The target is a glutaredoxin family protein from Gammaproteobacteria.

Target sequence: MTREREPSMTTRLIVYERLGCHLCEDMVATLAEWREELDIAIERVDVDRSKELAQRYGLRVPVLVCGDREICHFFLDLEALREVLNESESRKR

Starting nanobody, numbered sequentially along the chain: EVQLVESGGGLVQAGGSLRLFCAASGFSVSDYPMAWLRQAPGKRREWVALILSDGSTRYADSVKDRFTISRDNAKNTVSLQMNSLKPEDTAIYFCARITDGNIDLWGQGTQVTVSS

Predicted structure:
Amino acid sequence: MTREREPSMTTRLIVYERLGCHLCEDMVATLAEWREELDIAIERVDVDRSKELAQRYGLRVPVLVCGDREICHFFLDLEALREVLNESESRKR
Amino acid sequence: EVQLVESGGGLVQAGGSLRLFCAASGFSVSDYPMAWLRQAPGKRREWVALILSDGSTRYADSVKDRFTISRDNAKNTVSLQMNSLKPEDTAIYFCARITDGNIDLWGQGTQVTVSS
Repeated sequence: MTREREPSMTTRLIVYERLGCHLCEDMVATLAEWREELDIAIERVDVDRSKELAQRYGLRVPVLVCGDREICHFFLDLEALREVLNESESRKR
Repeated sequence: EVQLVESGGGLVQAGGSLRLFCAASGFSVSDYPMAWLRQAPGKRREWVALILSDGSTRYADSVKDRFTISRDNAKNTVSLQMNSLKPEDTAIYFCARITDGNIDLWGQGTQVTVSS
């Protein structure tokens, strides 16, 4: 009997975005290129669905978040993302 | 009318320095996030440096500690000081304004060529 490990390693990320945001589409497309290597799942959240989200994130879209931690905004910072993913891996151990 | 005009590009030897300028008209550079991007031959356009309305800055890893973005509100300009230049920095450099998640204004770009 072999233990399954890979599904428990998938890290959930949120991209806060707005309709018509080209930088948002660029960030999502780049994240999709790295999805298998980094074992990440990306959720897209439209900030205009609530006044609270629009106030918090609206001037700064796209915003990449893991849990309650902001990784980057406007442009994908792959090194910052890798650092967050390595920290998440370490905590699981 | 709103406009960005880049200048200061040229040919420089590796290890040298160059300062790029971006002159804005029709809006204040202090009111928007402003960025420098570059595109090398055969490569995708990539971001280089970002300065936010509050004056905070961020840099791509490849240029960190070598390049400095700054803003002169009185002259309505954004600058990029590039030190310790490498052949890999060869590219067309573009100044850009960001609004609502889009680059909604940029100039024609200025060529920087770094020779060994």

All structures and binding outcomes here are computer predictions, not measurements.

What do P33V in the binder's CDR1 and L52I in its CDR2 do to the starting design, our first incumbent? Both original residues rest against the target's F74. The pair is predicted to weaken binding, and the incumbent stays. The model cannot place this design reliably. Both new side chains branch near the backbone, so they may fit the ring less well despite being hydrophobic.

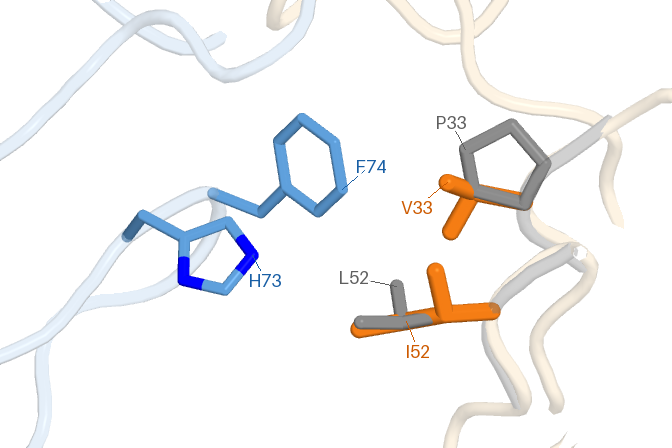
L52I and P33V laid onto the incumbent's pose near target H73 and F74, with old side chains gray, new ones orange and target residues blue. Here and below, any dashes link polar atoms that lie close in one sampled model; some don't hold up in repeat predictions, and the text doesn't count them.

How does the binder fare with R58Y in CDR2 and G101S in CDR3? R58 hydrogen-bonds to target H73, including its backbone, while G101 pairs backbone to backbone with target H22 and L23. The modelled interaction gets weaker, so neither mutation is kept. No dependable pose emerges. Tyrosine may lack arginine's reach, or serine may crowd the close backbone approach.

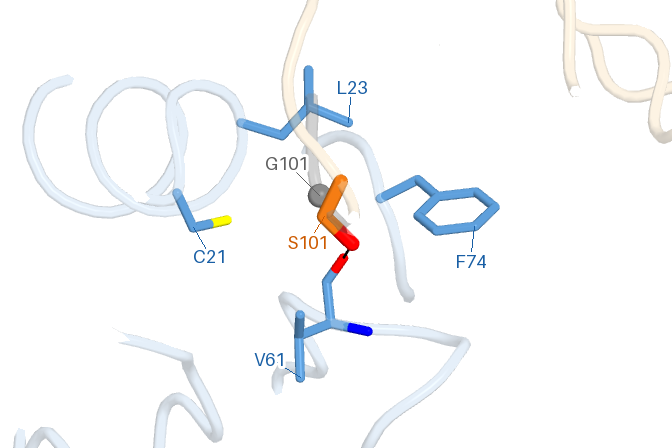
G101S beside target C21, L23, V61 and F74.

What about P33D with the CDR3 mutation I98V? P33 touches target F74, and I98 nestles among target L23, F74 and F75. The predicted effect is negative, and the incumbent holds. The binding geometry is uncertain, but a charge beside an aromatic ring and a shorter side chain in a hydrophobic cluster are both plausible costs.

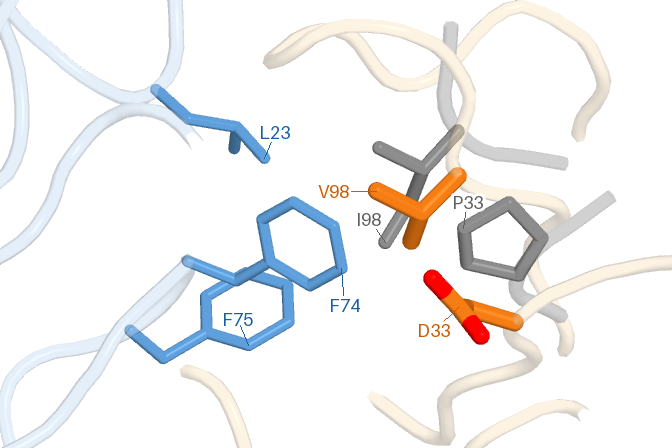
I98V and P33D with target L23, F74 and F75.

Does it matter if I98V is paired with I103P instead? I103, also in CDR3, shares target L23 with I98. This design is expected to be a much weaker binder and is dropped. It has no trustworthy pose. Both mutations trim hydrophobic side chains around L23, and proline may also distort the loop.

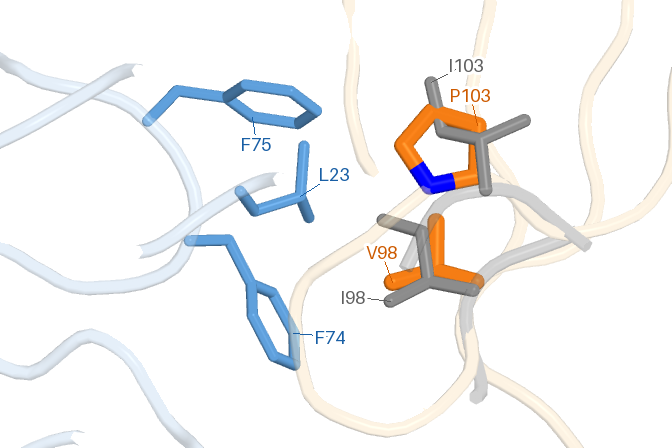
I98V and I103P laid onto the incumbent's pose near target L23, F74 and F75.

What happens with T99W and I103F, both in CDR3? T99 has no steady contact with the target, and I103 leans on target L23. The pair is predicted to strengthen binding and becomes the incumbent. W99 reaches target L59, while F103 spans target L23 and F75, so the gain probably comes from covering more hydrophobic surface. Elsewhere, binder D100 gains a salt bridge to target R18, binder A35 loses touch with F75, and binder D61 no longer sits near the like charge of target D77.

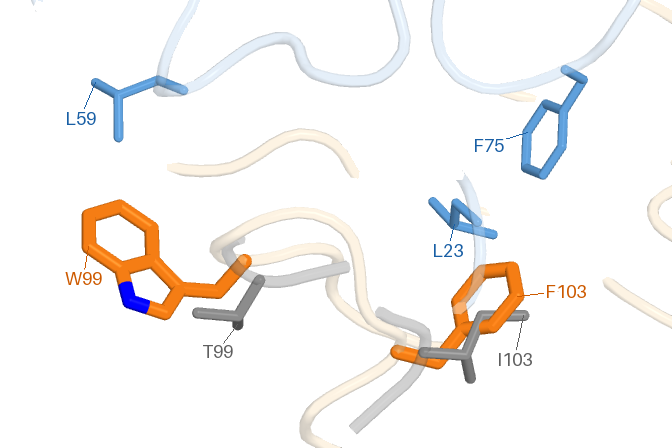
I103F and T99W with target L23, L59 and F75.

How do L50F in CDR2 and G101W affect this incumbent? L50 lies against target F74 and F75, and G101 makes the backbone bonds to target H22 and L23. The modelled interaction gets far weaker, and both mutations are discarded. The model finds no convincing placement. Tryptophan may be too bulky where the backbones meet, though phenylalanine could also crowd the target's rings.

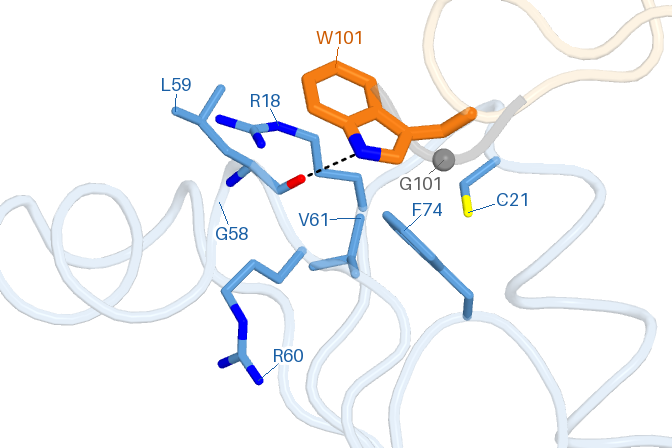
G101W amid target R18, C21, L59, V61 and F74.

What follows from G101S together with its CDR3 neighbour N102D? Alongside G101's backbone pairing, N102 hydrogen-bonds to the backbone of target G20 and H22, and also bonds to and rests against H22 itself. These mutations are predicted to diminish binding sharply, leaving the incumbent in place. The pose is unresolved. Aspartate lacks asparagine's side-chain hydrogen-bond donor, and serine may disturb a turn that suits glycine.

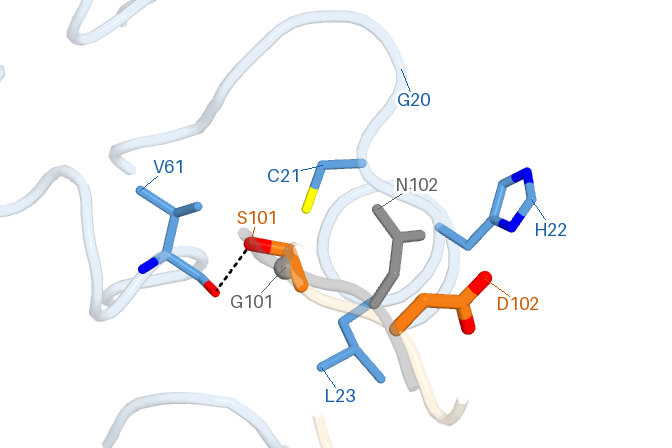
G101S and N102D near target G20, C21, H22 and L23.

Where does P33F combined with I98V leave the design? P33 and I98 both meet target F74, with I98 also touching target L23 and F75. The predicted effect is strongly negative, so the incumbent remains. Without a reliable pose, crowding by phenylalanine is only a guess. I98V has accompanied a predicted loss with different partners, which casts suspicion on it without isolating it.

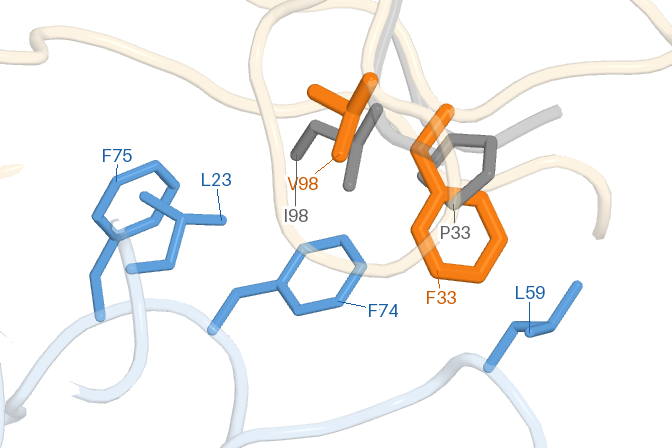
I98V and P33F with target L23, L59, F74 and F75.

What is the effect of D100W and N102S in CDR3? D100 forms the salt bridge with target R18, and N102 bonds to target G20 and H22. The result is expected to be a weaker binder and is not kept. W100 lies against R18 in place of the charge pair. S102 retains the bonds to the target backbone and still touches H22, but loses the additional bond to that histidine. Either exchange could be responsible.

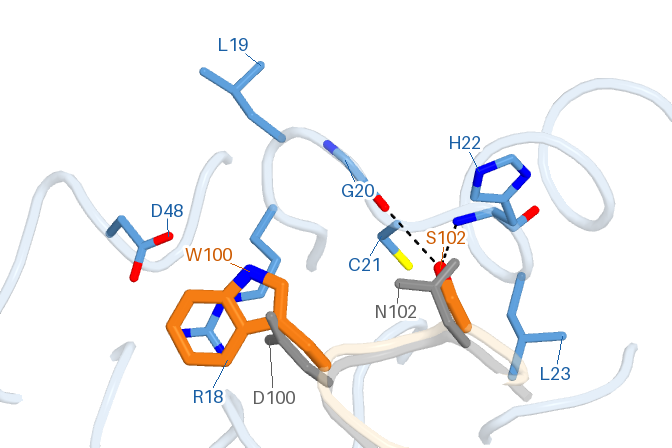
N102S and D100W near target R18, G20, C21 and H22.

How does the binder respond to L52D in CDR2 and D100S in CDR3? L52 rests on target F74, and D100 pairs with target R18. The design is predicted to boost binding greatly and takes over as incumbent. D52 now hydrogen-bonds to target H73, while S100 only grazes target R18, C21, G58 and V61. The new bond may suit this edge of the site, and a small neutral residue may let CDR3 settle. Their shares cannot be separated, but the salt bridge appears dispensable.

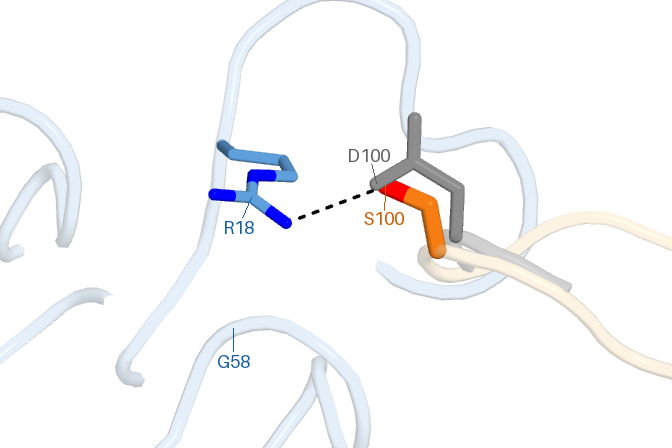
D100S beside target R18 and G58.

What do R58Y and N102D do in combination? In this incumbent, binder R58 bonds to the backbone of target H73 and F75 and lies along F75, while N102 bonds to target G20 and H22. The modelled interaction gets much weaker, and the incumbent stands. Y58 merely touches H73. D102 keeps its bond and contact with H22 but loses the bonds to the target backbone. Losing backbone anchors in both loops is the likely cause.

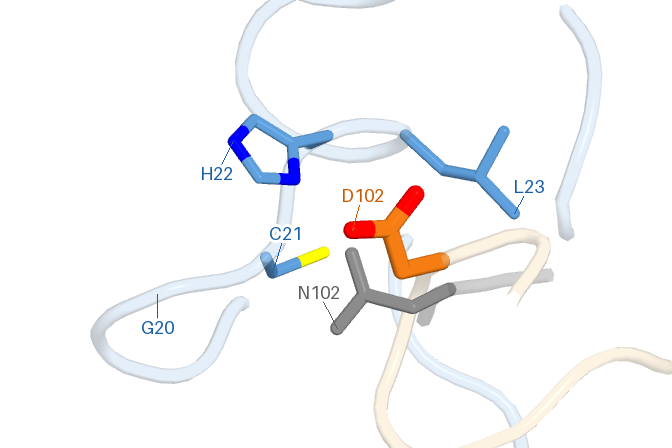
N102D with target G20, C21, H22 and L23.

What if the CDR3 mutations are G101Q and N102F? The original pair hydrogen-bonds along the backbone of target G20, H22 and L23. A large negative effect is predicted, and the design is set aside. Its position on the target is uncertain. Glutamine adds bulk where glycine has none, and phenylalanine's ring cannot reproduce asparagine's hydrogen bonds.

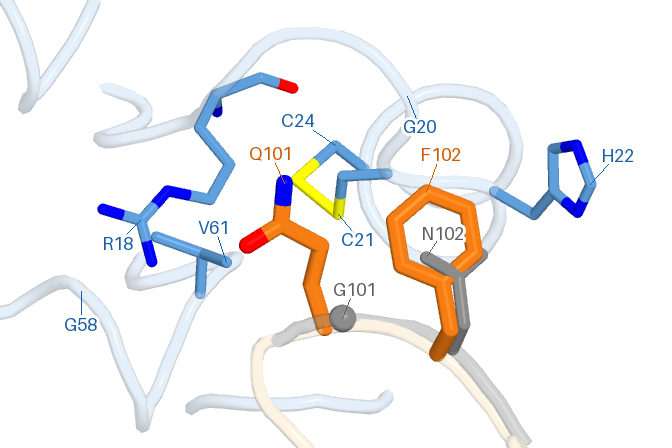
N102F and G101Q laid onto the incumbent's pose near target R18, G20, C21 and H22.

How do D52E and N102G compare with the incumbent? Binder D52 bonds to target H73, and N102 holds target G20 and H22. They are predicted to weaken binding, so neither carries forward. E52 preserves the H73 bond and adds close contact with that residue, whereas G102 only brushes target L23. The missing asparagine bonds look the likelier cause, though the longer acid may contribute.

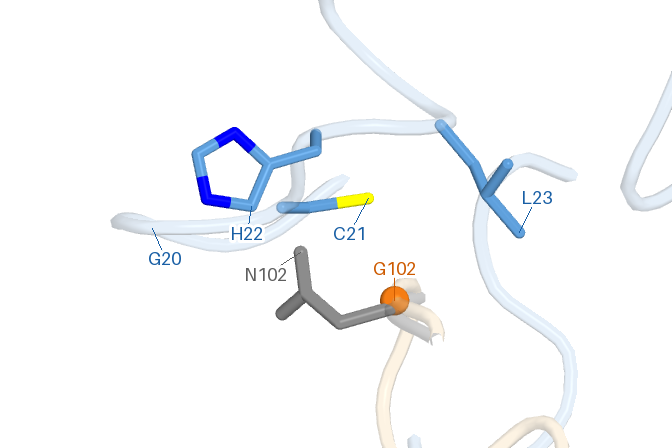
N102G near target G20, C21, H22 and L23.

What comes of P33V with S100L? P33 sits against target F74, and S100 lightly touches the area around target R18. This design is expected to be a far weaker binder, and the incumbent is retained. V33 still meets F74 and L100 now presses against R18, so the contacts do not explain the drop. Proline may help shape CDR1, or position 100 may favor a small side chain.

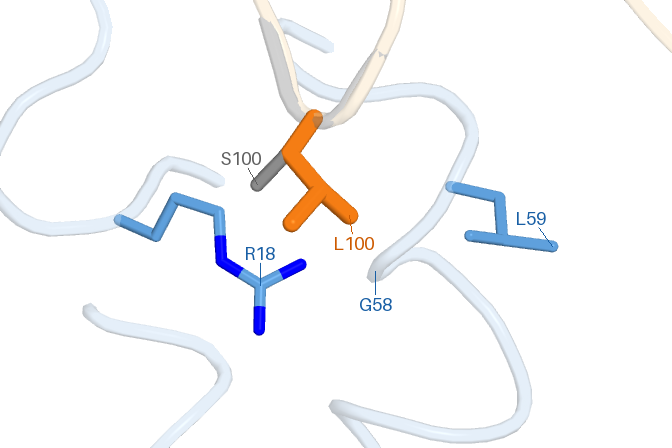
S100L with target R18, G58 and L59.

How does CDR3 respond to I98S and S100D? I98 fills the space among target L23, F74 and F75, while S100 skims target R18 and its surroundings. The pair is predicted to diminish binding greatly and is dropped. No credible pose is found. Serine would leave the hydrophobic cluster poorly filled, and restoring aspartate may undo part of the earlier predicted gain.

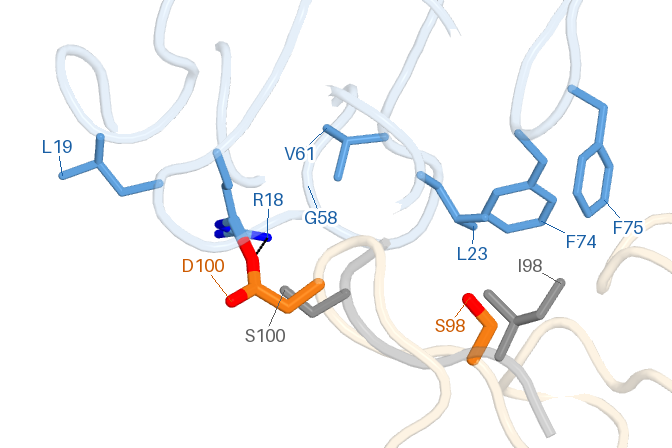
S100D and I98S near target R18, L23, F74 and F75.

What do R58L in CDR2 and F103W in CDR3 bring? Binder R58 bonds to the backbone of target H73 and F75, and F103 contacts target L23 and F75. The predicted effect is strongly negative, so the incumbent is unchanged. L58 touches target F75 and D77 without hydrogen bonding. W103 keeps phenylalanine's partners, although binder N102 no longer rests against target H22. The lost arginine bonds probably matter, and the larger ring may nudge CDR3.

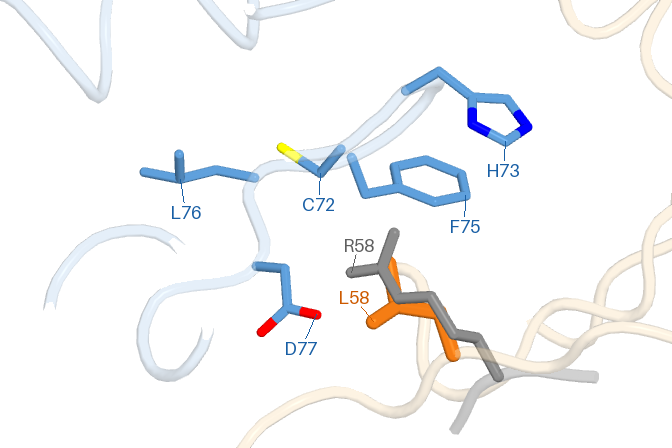
R58L beside target H73, F75 and D77.

What happens when the same positions receive R58M and F103S? Both original residues contact target F75, with R58 adding its backbone bonds and F103 covering target L23. The modelled interaction gets far weaker, and neither mutation is kept. M58 touches F75 without the bonds, and S103 scarcely reaches L23. Binder A35 regains F75 and binder K64 forms a salt bridge with target D77, but these apparently cannot offset the lost bonds and aromatic contact.

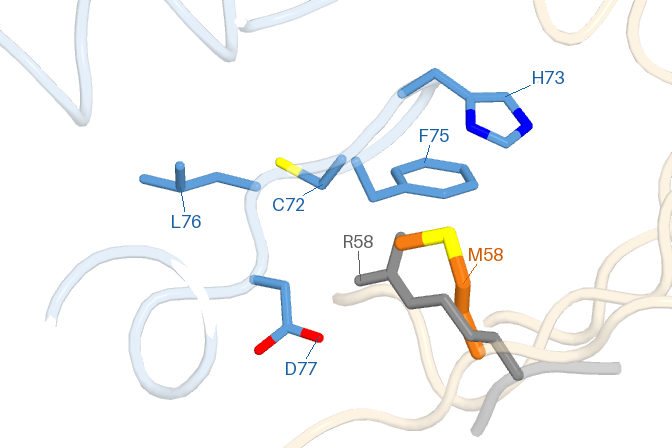
R58M beside target H73, F75 and D77.

The best design overall carries L52D, T99W, D100S and I103F. It has a confidently modelled interface and is expected to be a much stronger binder than the start.

Final sequence: EVQLVESGGGLVQAGGSLRLFCAASGFSVSDYPMAWLRQAPGKRREWVALIDSDGSTRYADSVKDRFTISRDNAKNTVSLQMNSLKPEDTAIYFCARIWSGNFDLWGQGTQVTVSS

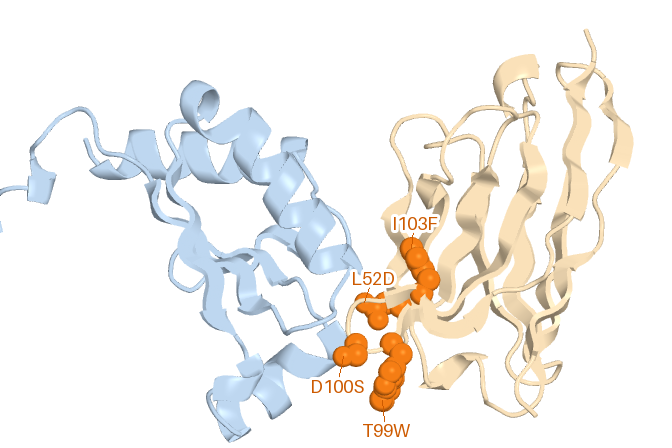
The whole final complex, with the target pale blue, the binder pale orange and side chains that differ from the start as orange spheres.

Because mutations came in pairs, preferences at single positions are inferences. The predictions favor hydrophobic coverage of target L23, F74 and F75, supplied by binder P33, framework W47, L50, I98 and F103. Large aromatics suit positions 99 and 103, with tryptophan reaching target L59 and phenylalanine bridging L23 and F75.

Around that patch, the predictions favor well-placed hydrogen bonds: binder R58 to the backbone of target H73 and F75, D52 to H73, G101 to the backbone of target H22 and L23, and N102 to target G20 and H22. A small, neutral residue appears to suit binder position 100, even at the cost of a salt bridge.

They argue against replacing binder P33, shrinking I98, putting serine or proline at 103, adding bulk at 100, giving 101 any side chain, or trading away the hydrogen bonds of R58 and N102.